# Antibody substitutions against a Schaalia DUF3107 protein

The target is the DUF3107 domain-containing protein from Schaalia: MNITVGLRAVPREITLDVDMTHDDLFHAVDAALQSGVSLRLSDTRGEKFLFPAQSIGYVQVAAQQKHRVGFSIQ

The starting Fv, with heavy (HC) and light (LC) chains each numbered sequentially: VH: QVQLQQSGPGLVKPSQTLSLTCAISGDSVSSSKNAWNWIRQSPSRGLEWLGRIYFLLEQFNDYALSVKSRITINPDTSKNQFSLQLNSVTPEDTAVYYCARLNLLGGVGLDIWGQGTLVTVSS VL: DIQMTQSPSSLSASVGDRVTITCRASQTINNFLAWYQQKPGKAPKLLIYAADKLQSGVPSRFSGSGSGTDFTLTISSLQPEDFATYYCQQNLNLPTFGQGTKVEIK

Predicted complex (target, then binder):
Amino acid sequence: MNITVGLRAVPREITLDVDMTHDDLFHAVDAALQSGVSLRLSDTRGEKFLFPAQSIGYVQVAAQQKHRVGFSIQ
Amino acid sequence: QVQLQQSGPGLVKPSQTLSLTCAISGDSVSSSKNAWNWIRQSPSRGLEWLGRIYFLLEQFNDYALSVKSRITINPDTSKNQFSLQLNSVTPEDTAVYYCARLNLLGGVGLDIWGQGTLVTVSS
Amino acid sequence: DIQMTQSPSSLSASVGDRVTITCRASQTINNFLAWYQQKPGKAPKLLIYAADKLQSGVPSRFSGSGSGTDFTLTISSLQPEDFATYYCQQNLNLPTFGQGTKVEIK
Repeated sequence: MNITVGLRAVPREITLDVDMTHDDLFHAVDAALQSGVSLRLSDTRGEKFLFPAQSIGYVQVAAQQKHRVGFSIQ
Repeated sequence: QVQLQQSGPGLVKPSQTLSLTCAISGDSVSSSKNAWNWIRQSPSRGLEWLGRIYFLLEQFNDYALSVKSRITINPDTSKNQFSLQLNSVTPEDTAVYYCARLNLLGGVGLDIWGQGTLVTVSS
Repeated sequence: DIQMTQSPSSLSASVGDRVTITCRASQTINNFLAWYQQKPGKAPKLLIYAADKLQSGVPSRFSGSGSGTDFTLTISSLQPEDFATYYCQQNLNLPTFGQGTKVEIK
């Protein structure tokens, strides 16, 4: 699925294609926001991303044509 | 109720590897709800976080920069345990070692601790 | 890494006193801060998480405050069982502990 990670204090966003379920993605995001562990993601090409918890502004999942599942974590 | 039970030798010679094990009851070592931590405490250094292991689709390890070149933390899912290995120890590694749980969704605190193991590094 | 500095390193107090311990981070850590109590020969015990939230089973005389870089643990009325060493800990990325504050009987 295609996601966007918004960064605090930086106007740029990072868009990724990740091979995760919605539940797994938001569990990992919740873990980072609650505990301070980094959010670690792999894109579908195998590229690794690390987002420090304090850098995460929001996480957005692209809307699906058949089902609209969108979350804002702000 | 989650409980942590530590085991391992209390005396290690300099240059050898310190090895400890923490057994978990009441939850799985591979549960995505927890991170499993090692901490040590000595009079000269106080409390020192060493590293952790956790599972969010895959295994992740974090290590303190001070020990990163010498430390390994591994799971053992069949025994429901996680281990600490610290290579090339010196007398400065003498400490009480603790394992502890972080609930990844329960805030930032280590809420469950093992009983502690005194490890002395001495010739 | 993020250094945590506690103040004071030790204090003497009487039962009933209000005790305040401070913790300063070398950079902002938002609310990723915990406080622990430790008695001799025992593992640390979590008192406060997320800077100001009281852990289950901890007496309400304990409270935490602060955000960013400056944090405070307060014991509103010191009890005999509160003579111990107190530690702060940040958990942003790679956790670090403060040096500890020993609270002794006067």

Every structure here, and every gain, loss or lack of change, is computed rather than measured.

## Contacts around target Arg40, His27 and Leu33

HC Arg52Ser/Phe60Leu scores far below the starting design, our initial reference. In that design, these CDR-H2 residues rest against target Val37 and Arg40, respectively. Both replacements are smaller and may leave gaps, but the mutant cannot be placed reliably on the target, and neither substitution can be singled out.

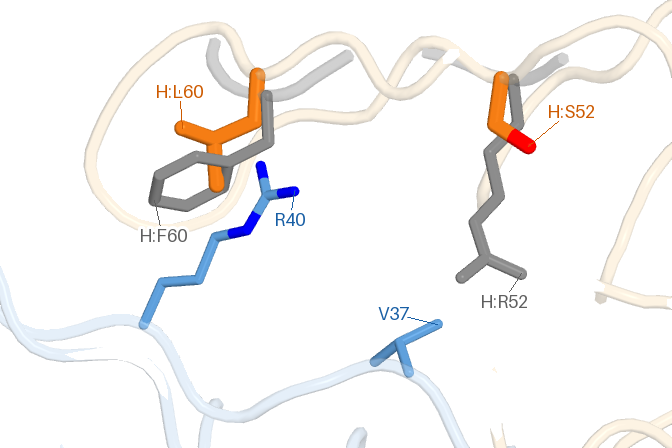
HC Arg52Ser/Phe60Leu, overlaid on the earlier pose near target Val37 and Arg40, with old side chains gray, new ones orange and target residues blue. In every panel, a dashed line is a polar contact in that particular model; some don't hold up in repeat predictions, and the text doesn't count them.

With HC Ser32Asn/LC Phe32Tyr, predicted affinity is higher, and this mutant becomes the reference. In CDR-H1, HC Asn32 keeps the backbone hydrogen bond to target His27 but trades serine's side-chain bond for packing. In CDR-L1, LC Tyr32 still covers target Leu33, Ser35 and Gly36, loses Ala53 and hydrogen-bonds to the Leu33 backbone. Adding a hydroxyl while keeping the ring plausibly helps, although either substitution could account for the gain.

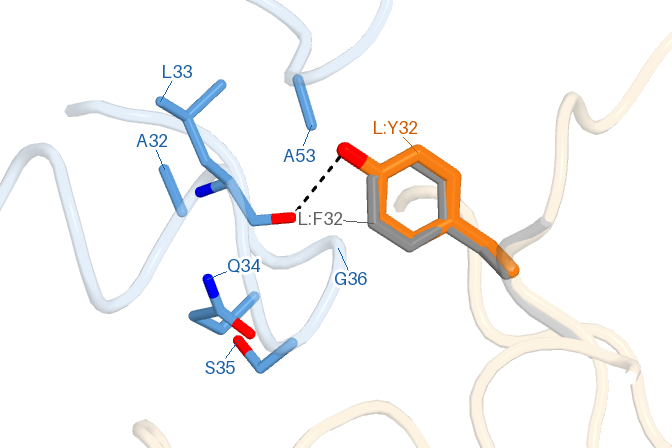
LC Phe32Tyr beside target Leu33, Ser35, Gly36 and Ala53.

HC Phe60Tyr/LC Asn93Thr is predicted to be tolerated, with little net change, and is not kept. HC Tyr60 still lies against target Arg40 and adds a hydrogen bond to its backbone. In CDR-L3, LC Thr93 gives up asparagine's bonds to target Gly36 and Ser38 and only grazes Gln54, while HC Leu57 loses target Asp24. Gains and losses may cancel.

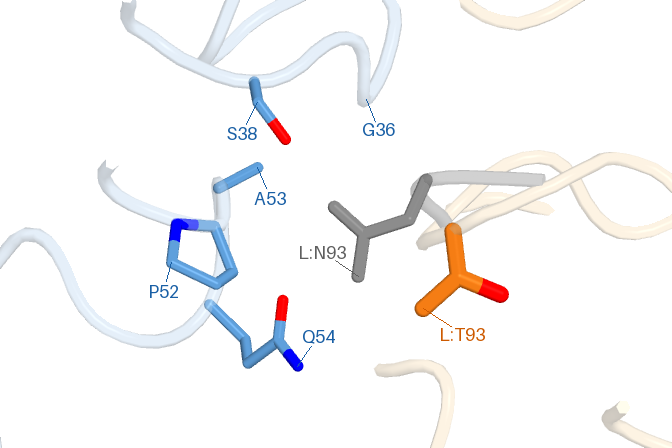
LC Asn93Thr near target Gly36, Ser38 and Gln54.

HC Asn61Glu is neutral in the calculation, so the reference stands. Both side chains make only glancing contact with target Arg40. A nearby opposite charge looks attractive, but no salt bridge forms, probably because this CDR-H2 position is too peripheral.

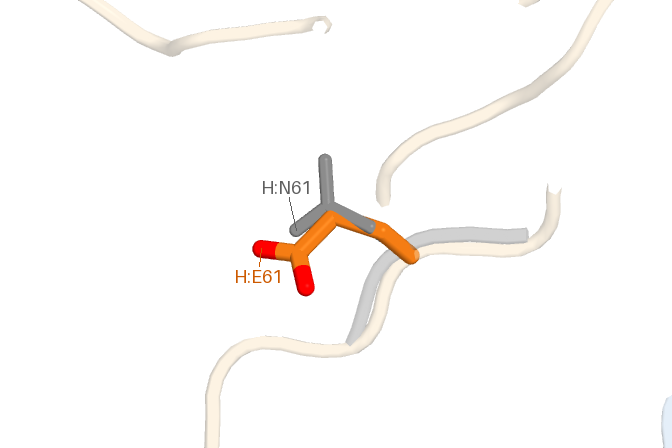
HC Asn61Glu, with no target residue close enough to be drawn.

## Around the target's Ser35 helix end and Arg40 strand

HC Leu102Ser underperforms the reference in silico. The CDR-H3 leucine leans on target Ser35, whereas serine makes no lasting contact. The HC Glu58 salt bridge to target Lys48 and the LC Asn91 hydrogen bond to the target Ser35 backbone also disappear, suggesting that leucine's bulk helps seat the wider interface.

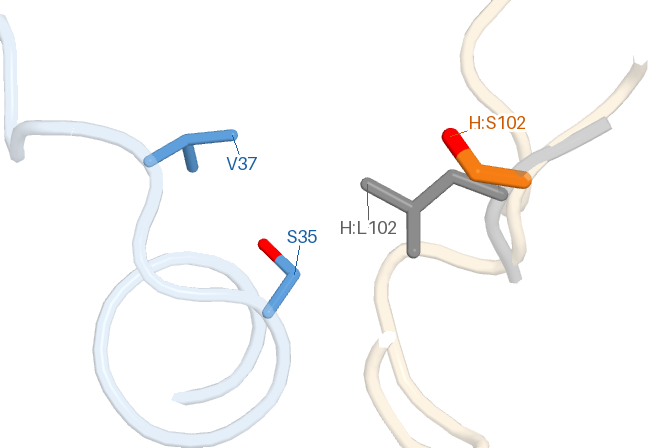
HC Leu102Ser near target Ser35 and Val37.

HC Leu104Ile/LC Asn93Trp is strongly disfavored by the calculation. In the reference, HC Leu104 fits against target Ala31 and Val37, and LC Asn93 hydrogen-bonds to target Gly36 and Ser38. The mutant has no trustworthy modelled complex. Isoleucine's branching near the backbone could spoil the fit, or tryptophan could crowd the target loop.

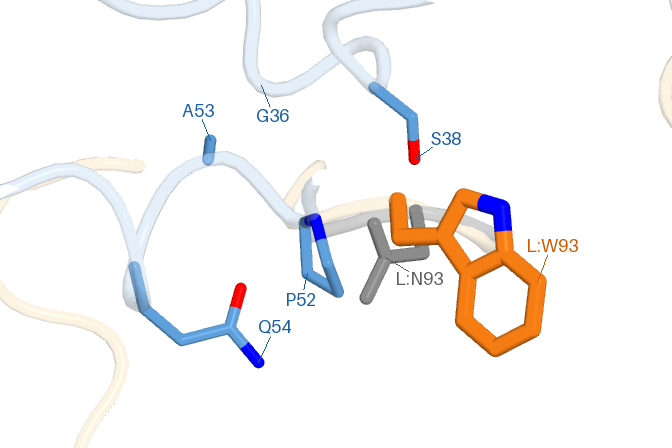
LC Asn93Trp near target Gly36, Ser38 and Gln54.

For HC Leu56Arg/Phe60Trp, predicted affinity is much lower, and the binding arrangement is uncertain. The original residues meet target Ala28 and Arg40, respectively. Arginine would bring charge to a small nonpolar patch, and tryptophan needs more room than phenylalanine; either might be responsible.

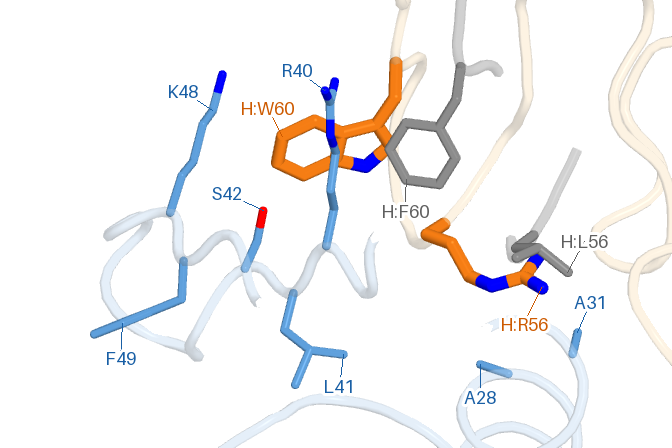
HC Leu56Arg/Phe60Trp near target Ala28, Ala31, Arg40 and Lys48.

LC Asn91Phe scores above the reference and replaces it. The CDR-L3 asparagine hydrogen-bonds to the target Ser35 backbone, whereas phenylalanine merely brushes Ser35 and Gly36. LC Tyr32 also loses its contact with target Ser35. These contacts do not explain the gain; the ring might instead support the antibody's own loops.

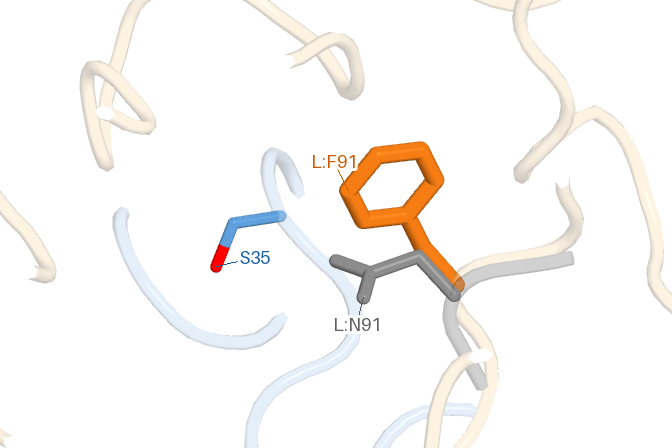
LC Asn91Phe beside target Ser35.

HC Phe60Pro is predicted to be severely damaging. Proline still touches target Arg40, now joined by HC Gln59, and at target Ser35, LC Tyr32 regains contact as HC Leu102 loses it. Proline offers no aromatic face to the arginine and constrains the backbone, so it may distort CDR-H2 even while staying in contact.

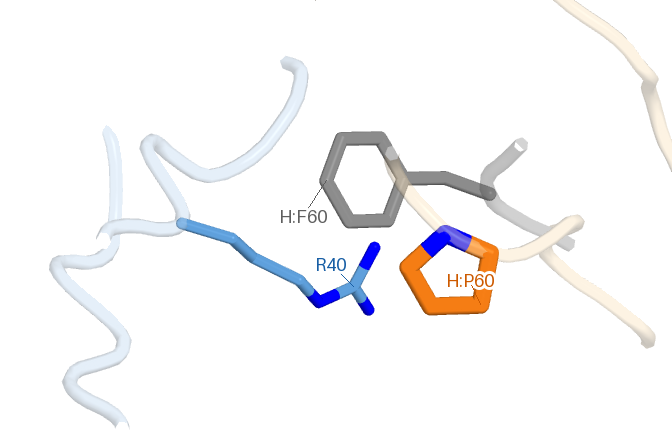
HC Phe60Pro beside target Arg40.

## Along the target helix from Asp24 to Ser35

HC Leu57Phe/Val108Trp falls far below the reference in silico. HC Phe57 retains leucine's contacts with target Met20 and Asp24 and extends to Ala28 and Leu41. In CDR-H3, HC Trp108 still hydrogen-bonds to the target Gln34 backbone, but leans on Gln34 where valine leans on Ser35. HC Asn61 gains a backbone bond to target Arg40, and LC Phe91 settles against target Ser35. The added contacts do not explain the loss, though the larger rings may impose strain.

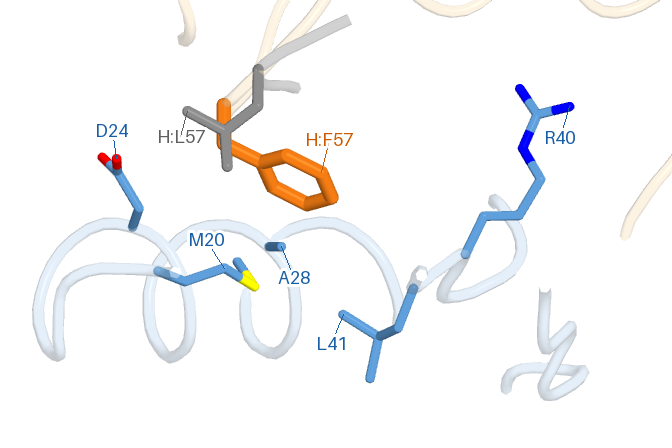
HC Leu57Phe among target Met20, Asp24, Ala28 and Leu41.

The calculation heavily disfavors HC Arg52Tyr/Leu57Ala and yields no dependable complex. Tyrosine replaces a flexible, charged side chain beside target Val37, while alanine removes most of the surface that meets target Met20 and Asp24. Both mutants that change HC Arg52 fare badly, but each carries another substitution, so the arginine's importance remains unproven.

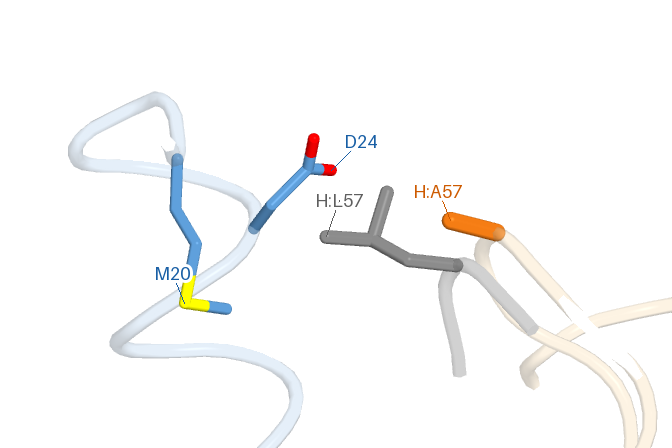
HC Leu57Ala, overlaid on the earlier pose near target Met20 and Asp24.

LC Tyr32Gln gives a much lower predicted affinity. Tyrosine hydrogen-bonds to the target Leu33 backbone and covers Leu33, Gly36 and Ala53. Glutamine loses that bond and only skims target Ala32, Leu33, Ser35 and Gly36. Polarity alone seems insufficient: a rigid ring probably supplies the packing and positions the hydroxyl.

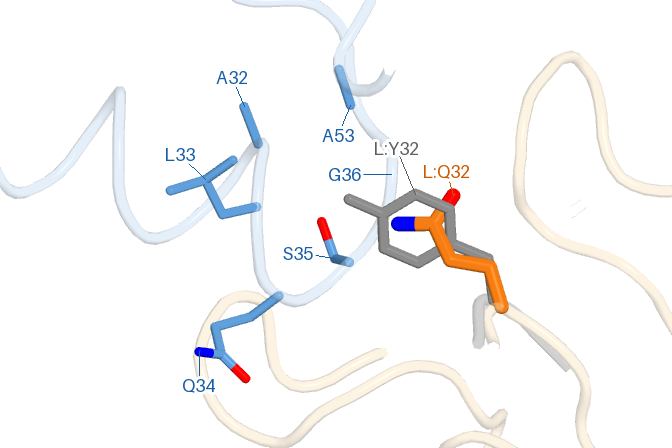
LC Tyr32Gln near target Ala32, Leu33, Ser35, Gly36 and Ala53.

HC Leu56Val scores level with the reference and is not carried forward. Valine keeps the contact with target Ala28 and adds His27, while HC Leu57 also reaches target Ala28. This helical face apparently accepts either aliphatic side chain.

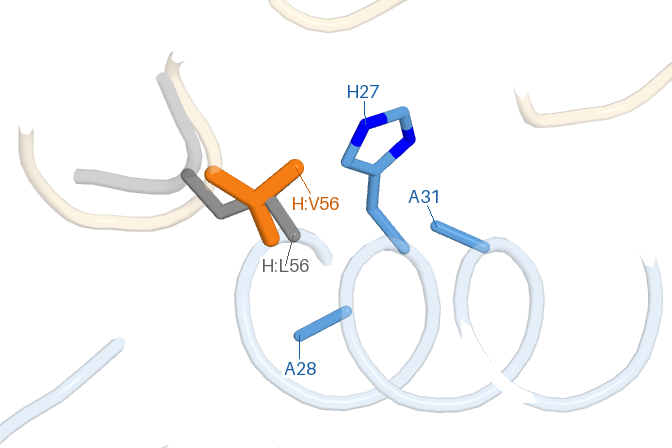
HC Leu56Val beside target His27, Ala28 and Ala31.

HC Asn32His/Leu102Asn is disfavored by the calculation. Histidine preserves both the backbone hydrogen bond and the packing at target His27, but HC Asn102 hardly reaches target Ser35. Given the earlier serine result, losing leucine is the likelier cause, although histidine is not tested alone.

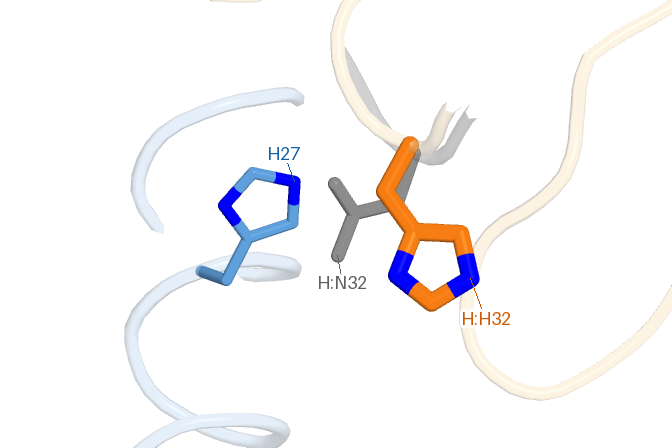
HC Asn32His beside target His27.

## Around target Gln34 and Gln54

HC Val108Ala/LC Asn30Asp/LC Leu92Ala is predicted to be advantageous and becomes the reference. HC Ala108 loses valine's contact with target Ser35 but keeps the backbone bond to Gln34. Where LC Asn30 only grazes target Gln54, aspartate lies against it, hydrogen-bonds to it and forms a salt bridge with target Arg8. LC Ala92 preserves leucine's contact with target Gln54.

Nearby, LC Thr28 gains a backbone bond to target Gln54, LC Tyr32 picks up target Ser35 and Gln54, and LC Asn93 loses its backbone bond to target Gly36. Smaller side chains may let CDR-L1 approach more closely while the new charge pair holds it, but the individual contributions cannot be separated.

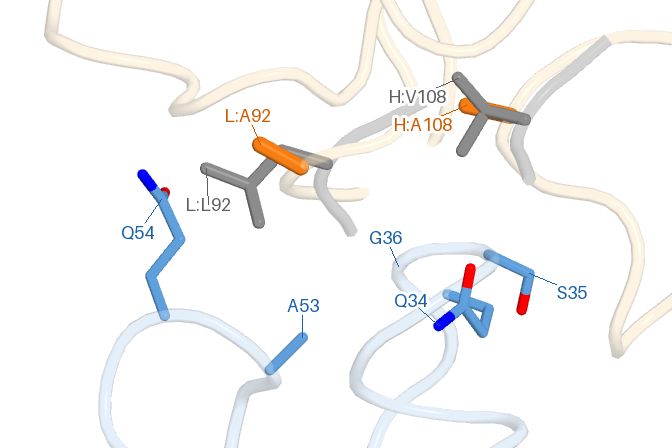
HC Val108Ala/LC Leu92Ala near target Gln34, Ser35, Gly36 and Gln54.

## The whole interface

This mutant is the best overall, scoring far above the starting design with a confidently modelled interface. It carries HC Ser32Asn/Val108Ala and LC Asn30Asp/Phe32Tyr/Asn91Phe/Leu92Ala.

Its sequence is: VH: QVQLQQSGPGLVKPSQTLSLTCAISGDSVSSNKNAWNWIRQSPSRGLEWLGRIYFLLEQFNDYALSVKSRITINPDTSKNQFSLQLNSVTPEDTAVYYCARLNLLGGAGLDIWGQGTLVTVSS VL: DIQMTQSPSSLSASVGDRVTITCRASQTIDNYLAWYQQKPGKAPKLLIYAADKLQSGVPSRFSGSGSGTDFTLTISSLQPEDFATYYCQQFANLPTFGQGTKVEIK

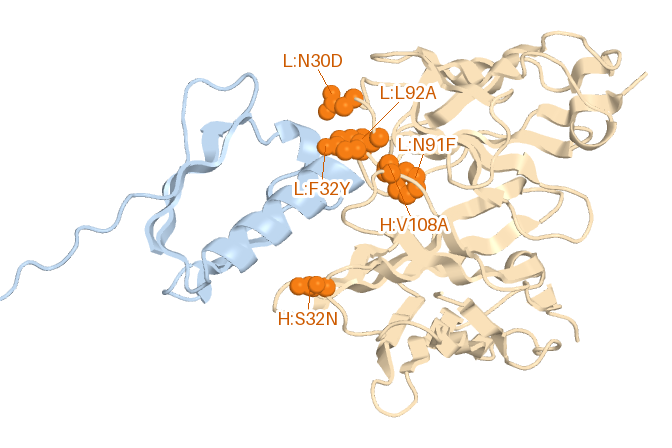
The final complex, with the target pale blue, the binder pale orange and side chains that differ from the start as orange spheres.

The predictions favor an aromatic ring at LC 32, with tyrosine bonding to the target Leu33 backbone, and leucine at HC 102 against target Ser35. They also favor phenylalanine over asparagine at LC 91. At HC 60, phenylalanine suits target Arg40, and tyrosine appears tolerated.

Nonpolar HC residues line the target helix and its neighbors: Leu57 at Met20 and Asp24, leucine or valine at position 56 against Ala28, Leu104 at Ala31 and Val37, Leu105 at His27, Asp30 and Ala31, and Tyr54 at Val37. Acidic side chains meet the target's basic ones, pairing HC Glu58 with Lys48, HC Asp62 with Arg40 and LC Asp30 with Arg8. HC Asn32 and Ala108 supply backbone bonds to target His27 and Gln34, and alanine appears sufficient at LC 92 beside target Gln54. Several of these residues are never varied, or change only in combination, so their roles are less certain.

The calculation argues most directly against glutamine at LC 32, small polar residues at HC 102 and proline at HC 60. Combined mutants also suggest caution about replacing HC Arg52, resizing HC Leu57, putting charge at HC 56 or introducing tryptophan at the interface.